Mutations in an antibody Fv modelled against a YdhG-like protein

The target is a YdhG-like domain-containing protein from Hyphomicrobiales, possibly a single domain of it.

Target sequence: MLQSAPSIAEEIKYGGILFSSRAAFCGVFPYAGHVTLEFSAGASLPDRYRLLQGQGKLRRHIKLFAVPDIQDRHVAEYVELARQAADA

Starting Fv, numbered sequentially along each chain: VH: QVQLVQSGAEVKKPGSSVKVSCKSSGGSIKDSAVSWVRQAPGQGLDWMGGIIVSIGRAAYAQKFQGRVTISADIFSNTAYMELNSLTSEDTAVYFCARQDIDNGDDESKVWGQGTTVTVSS VL: QSALTQPPAVSGTPGQRVTISCSGSDSDLRFGYVNWYQQFPGTAPKLLIYSNDFRASVVPDRFSGSKSGTSASLAISGLQSEDEAEYYCAADAFPTAYSVFGGGTQLTVL

Every structure and binding outcome described here comes from computation, not from experiment.

The first variant carries light-chain D92A, which removes a negative charge from CDR-L3. Its parent, the starting design, has no reliable placement on the target, so no contacts can be assigned to the old residue. The variant ranks lower. It too lacks a dependable pose, leaving the decline unexplained.

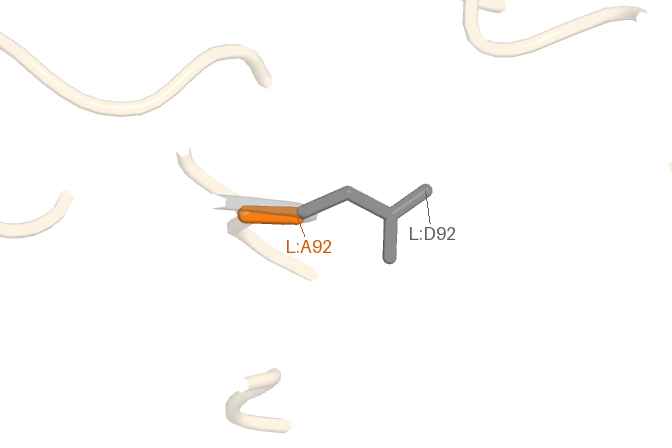
Light-chain D92A, with no target residue near enough to draw; close-ups show the old side chain in gray, the new in orange and target residues in blue. In every panel, a dashed line is a polar contact in that particular model; the text counts only contacts that most of the models share.

Light-chain G32L + N52D places a branched hydrophobic side chain in CDR-L1 and an acid in CDR-L2. Predicted binding is weaker. The Fv still finds no settled position, and the two effects cannot be separated.

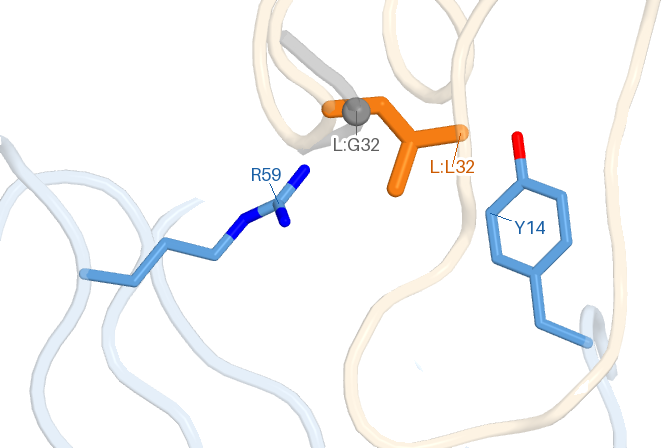
Light-chain G32L near target Y14 and R59.

In CDR-L3, light-chain F94Y + Y98N adds a hydroxyl to one aromatic ring and replaces another with a small amide. The pair is predicted to destabilize the complex, though the models are too uncertain to show why.

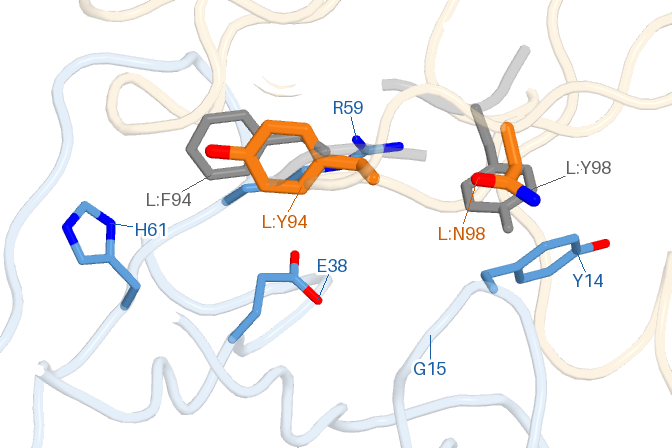
Light-chain F94Y + Y98N with target Y14, G15, E38, R59 and H61.

Light-chain S27R + F94M introduces a long, basic side chain in CDR-L1 and a flexible methionine in CDR-L3. This variant is predicted to bind worse than the parent, again without trustworthy contacts.

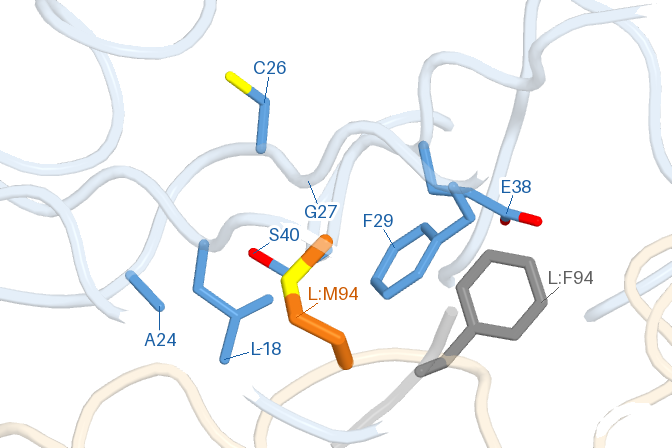
Light-chain F94M near target L18, C26, F29 and E38, with the old binder overlaid on the new pose.

Light-chain R30A + F54Y trims an arginine from CDR-L1 and adds a hydroxyl to a ring in CDR-L2. Predicted affinity is essentially unchanged. The pose remains unresolved, and the starting design stays the parent.

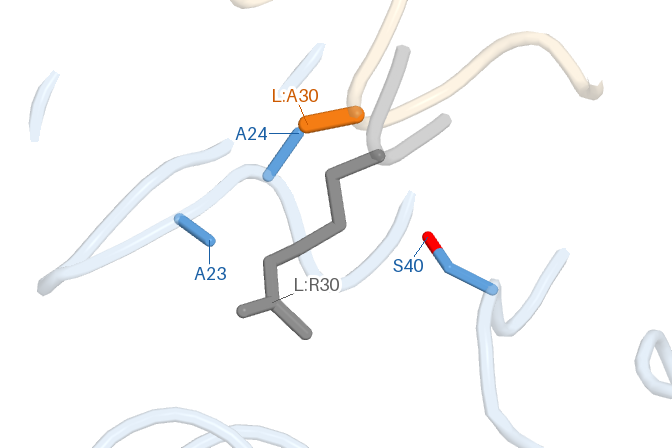
Light-chain R30A with target A23, A24 and S40.

Light-chain S27K exchanges a small hydroxyl side chain for a long, positive one. It ranks lower. No contacts can be trusted, but this single mutation shows that serine is preferred to lysine here.

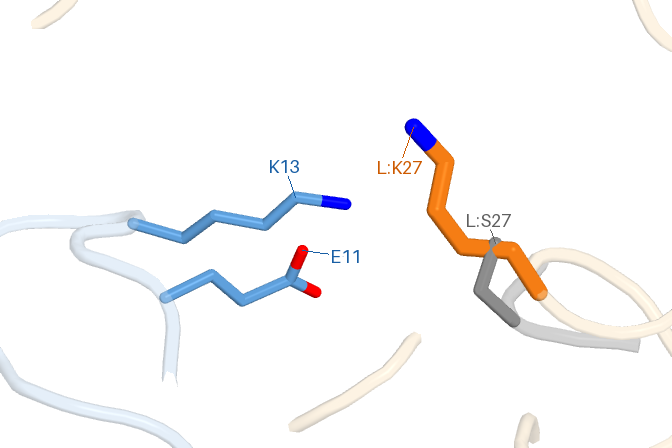
Light-chain S27K near target E11 and K13, with the old binder overlaid on the new pose.

Heavy-chain R57F + light-chain S27D puts an aromatic ring in CDR-H2 and a negative charge at light-chain position 27. Predicted affinity decreases, and the placement stays uncertain. Neither charge has helped at position 27, although the heavy-chain mutation may contribute to this loss.

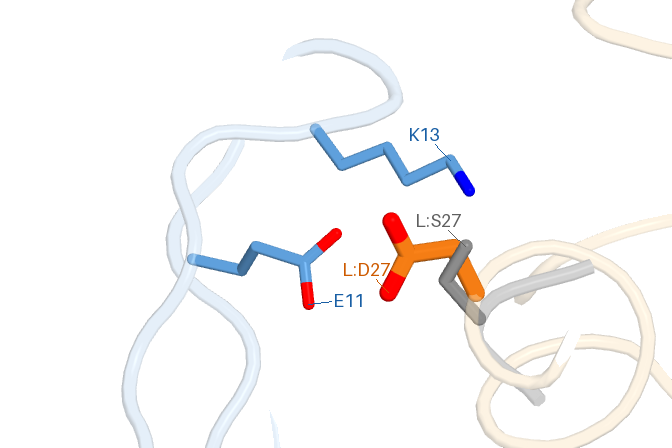
Light-chain S27D near target E11 and K13, with the old binder overlaid on the new pose.

Light-chain S27R + F94Y combines two mutations previously tested with other partners. The result is weaker predicted binding, with no dependable pose. Every variant that replaces light-chain S27 or F94 has so far declined, which suggests that the original residues suit these positions.

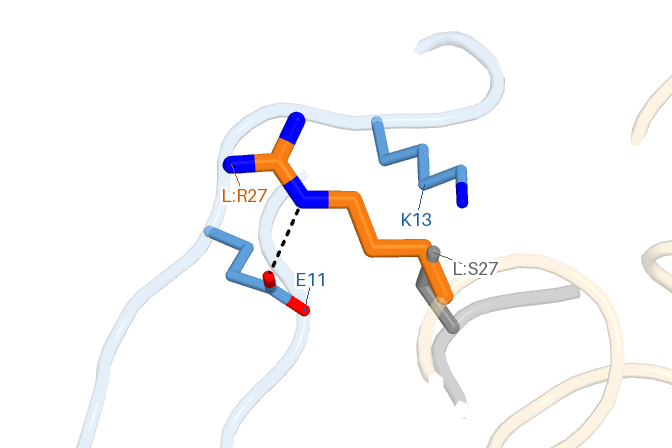
Light-chain S27R near target E11 and K13, with the old binder overlaid on the new pose.

Light-chain G32N gives a polar amide to a CDR-L1 position that has no side chain and no assignable contacts. The variant is predicted to bind better and becomes the parent. The Fv now adopts a credible pose, in which light-chain N32 forms a hydrogen bond to target Y14. An amide can both donate and accept hydrogen bonds, so it is a natural partner for tyrosine, and the leucine tried earlier offers no such group. Replacing glycine may also steady the loop.

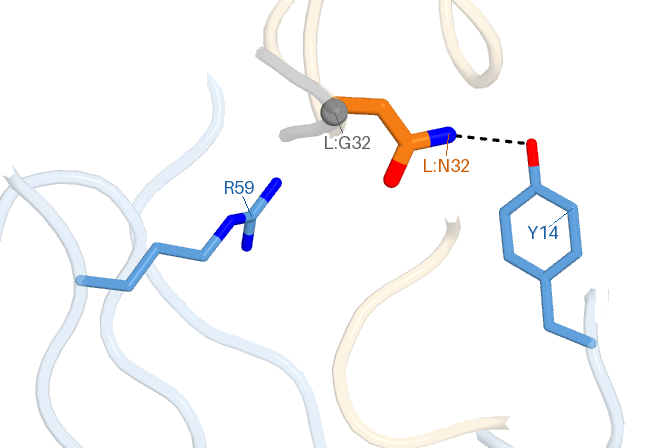
Light-chain G32N with target Y14 and R59.

Heavy-chain D106S + light-chain P95T alters both CDR3 loops. Heavy-chain D106 only grazes target Q55 and G56, whereas light-chain P95 lies against target F29, T36 and E38 and hydrogen-bonds through its backbone to target Y31. The variant ranks lower, and its pose is no longer reliable. The proline is the likelier cause, since its ring both restrains the loop and covers part of the target's strands, but it is not tested alone.

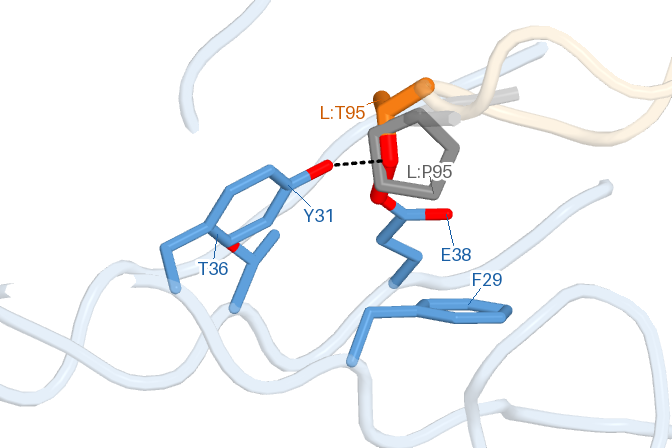
Light-chain P95T with target F29, Y31, T36 and E38.

Light-chain T96I modifies the neighbouring residue, a threonine that rests on the rings of target Y14 and F29. Predicted affinity decreases sharply, and the defined pose is lost. Isoleucine keeps the branched shape but is larger and has no hydroxyl. The site may be too tight for it, or the hydroxyl may support the loop; aromatic neighbours do not guarantee that more hydrophobicity helps.

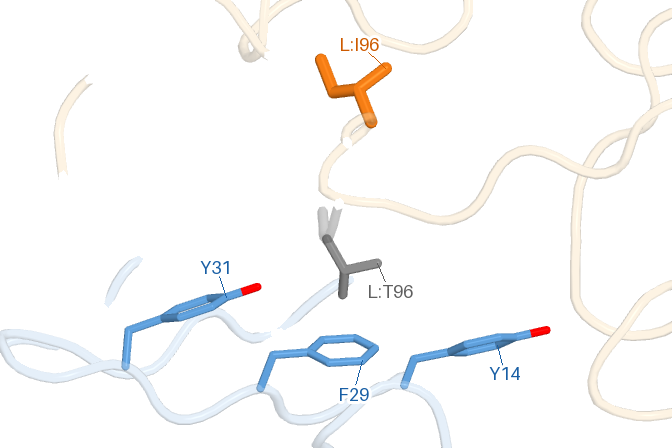
Light-chain T96I with target Y14, F29 and Y31, the variant overlaid on the earlier design's pose.

Light-chain S27G + Y98L changes two interface residues. The serine hydrogen-bonds to target E11 and K13 and also lies against the lysine, while the tyrosine contacts target Y14. Together the mutations are predicted to destabilize the complex severely, and no credible pose remains. Either could be responsible. A small hydroxyl can serve both an acidic and a basic neighbour, which may explain why variants with glycine, lysine, arginine or aspartate at light-chain position 27 all decline.

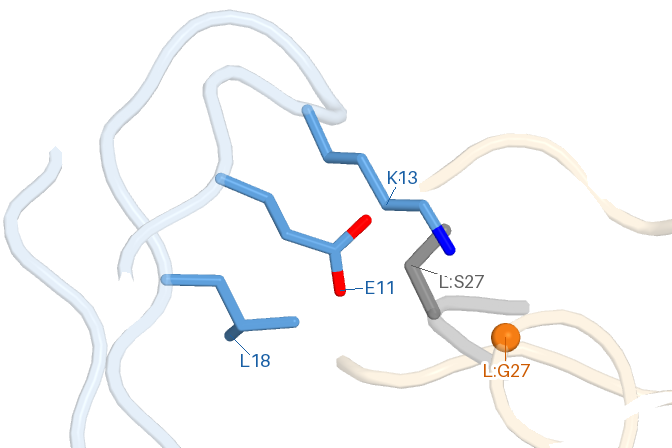
Light-chain S27G with target E11, K13 and L18.

In heavy-chain R57T + light-chain Y33D, the old arginine makes only a marginal contact with target A32. The tyrosine lies across target S40, L58 and R59 and hydrogen-bonds to the S40 backbone. Predicted binding is much stronger, and this variant becomes the parent. Light-chain D33 forms a salt bridge with target R59, while heavy-chain T57 just brushes target Y31.

The surrounding interface shifts as well. Light-chain S51 now meets target L58, and heavy-chain N103 bonds to the backbone of target Q55 through its own backbone instead of its side chain. Heavy-chain D102 loses contact with target H61, and light-chain P95 loses its hydrogen bond to target Y31. The new charge pair plausibly outweighs the lost aromatic packing, although neither mutation is isolated.

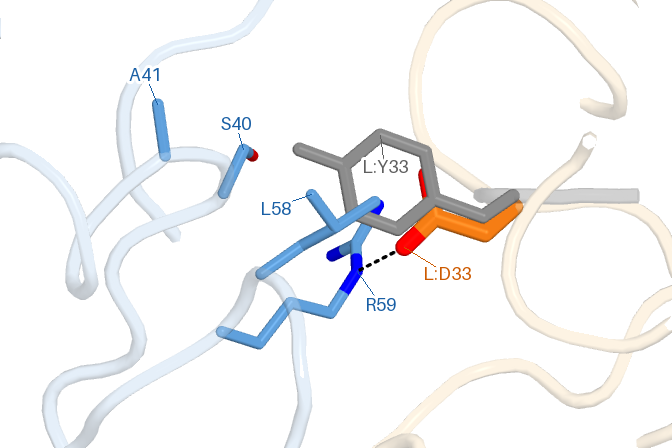
Light-chain Y33D with target S40, A41, L58 and R59.

Light-chain F54W enlarges a CDR-L2 ring that sits against target K57. It is predicted to bind worse. The tryptophan touches the same lysine and gains no other partner, while heavy-chain N103 reverts to a side-chain hydrogen bond with the target Q55 backbone. The extra bulk may nudge the Fv out of position, but the contacts offer no firm explanation.

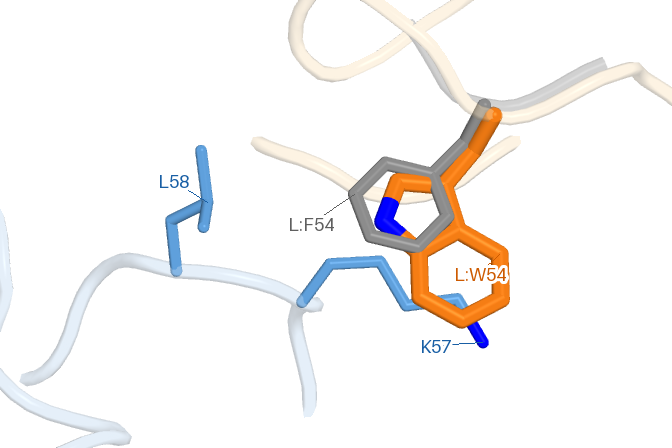
Light-chain F54W with target K57 and L58.

Heavy-chain I52L + light-chain R30G changes an isoleucine that contacts target Y31 and an arginine that hydrogen-bonds to the backbone of target S21. The variant ranks higher and is carried forward as the parent. Heavy-chain L52 keeps the contact with target Y31, and light-chain G30 lightly touches target A24. Nearby, light-chain S27 gains a backbone hydrogen bond to target Y14, and light-chain F31 extends onto target C26 and E38, as light-chain F94 withdraws from target E38 and H61.

Glycine's backbone freedom may let CDR-L1 settle more closely. That would fit the neutral result of the earlier variant with alanine at this position, although its parent differs and the heavy-chain leucine could also contribute here.

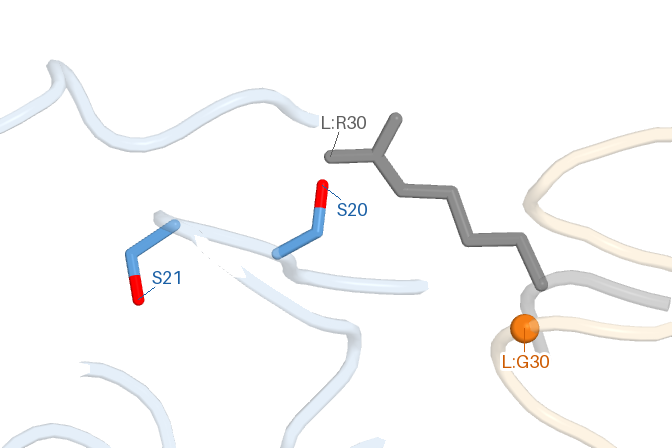
Light-chain R30G with target S20 and S21.

Light-chain N32D + F54L replaces the amide that hydrogen-bonds to target Y14 and the ring that rests on target K57. Predicted binding is far weaker, and the Fv loses its defined placement. Aspartate cannot donate a hydrogen bond as asparagine does, and it adds charge to a loop already holding light-chain D28 and D33. Leucine offers the lysine no aromatic face. Either change could account for the loss, and the parent is retained.

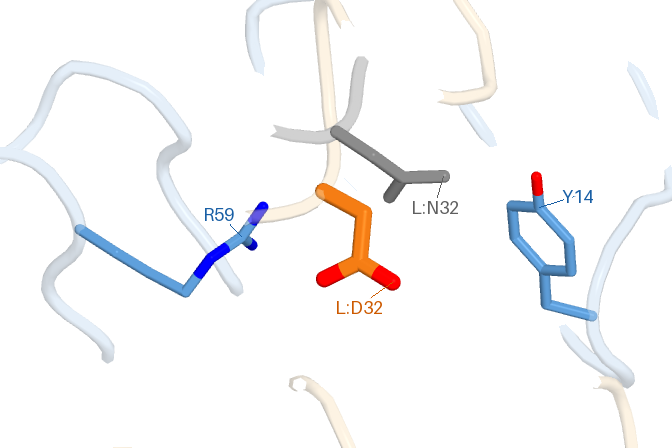
Light-chain N32D with target Y14 and R59.

The best design overall carries heavy-chain I52L + R57T and light-chain R30G + G32N + Y33D. It ranks far higher than the starting design, although its modelled interface is only moderately certain.

Its sequence is: VH: QVQLVQSGAEVKKPGSSVKVSCKSSGGSIKDSAVSWVRQAPGQGLDWMGGILVSIGTAAYAQKFQGRVTISADIFSNTAYMELNSLTSEDTAVYFCARQDIDNGDDESKVWGQGTTVTVSS VL: QSALTQPPAVSGTPGQRVTISCSGSDSDLGFNDVNWYQQFPGTAPKLLIYSNDFRASVVPDRFSGSKSGTSASLAISGLQSEDEAEYYCAADAFPTAYSVFGGGTQLTVL

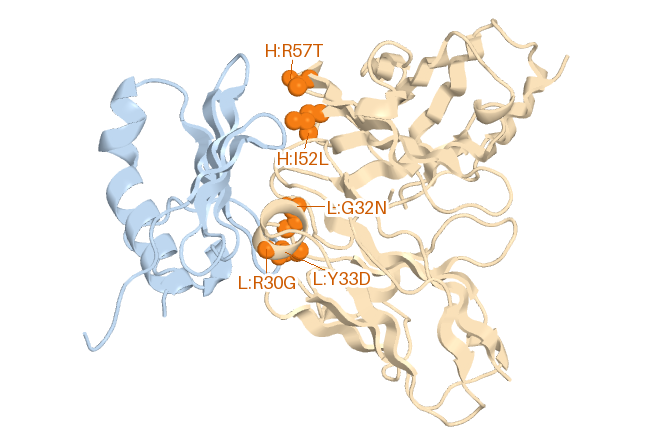
The whole final complex, with the target in pale blue, the binder in pale orange and side chains that differ from the start as orange spheres.

The predictions favor a binder that engages this target mainly through CDR-L1 and CDR-L3. Light-chain F31 supplies the broadest contact, laying an aromatic ring over target L18, A24, C26, G27, F29, E38 and S40, though it is never mutated. Target Y14 gathers hydrogen bonds from light-chain N32, D28 and the S27 backbone, and packing from light-chain A93, T96 and Y98. A neutral amide is favored at light-chain position 32, a small hydroxyl at 27, and the compact proline and threonine at 95 and 96 over target F29. Glycine at light-chain position 30 may help these loops seat.

The target's basic residues are best met in the model by short acids: light-chain D28 pairs with target K13, light-chain D33 with target R59, and heavy-chain D102 with target K63. Light-chain Y50 and F54 provide aromatic cover for target K57, while aliphatic heavy-chain L52 and I55 cover target Y31. The predictions argue against lysine at light-chain position 27, isoleucine at 96 and tryptophan at 54. Less certainly, because the mutations come in pairs, they also disfavor other replacements of light-chain S27, an acid or leucine at light-chain position 32, and the loss of light-chain F94, P95 or Y98.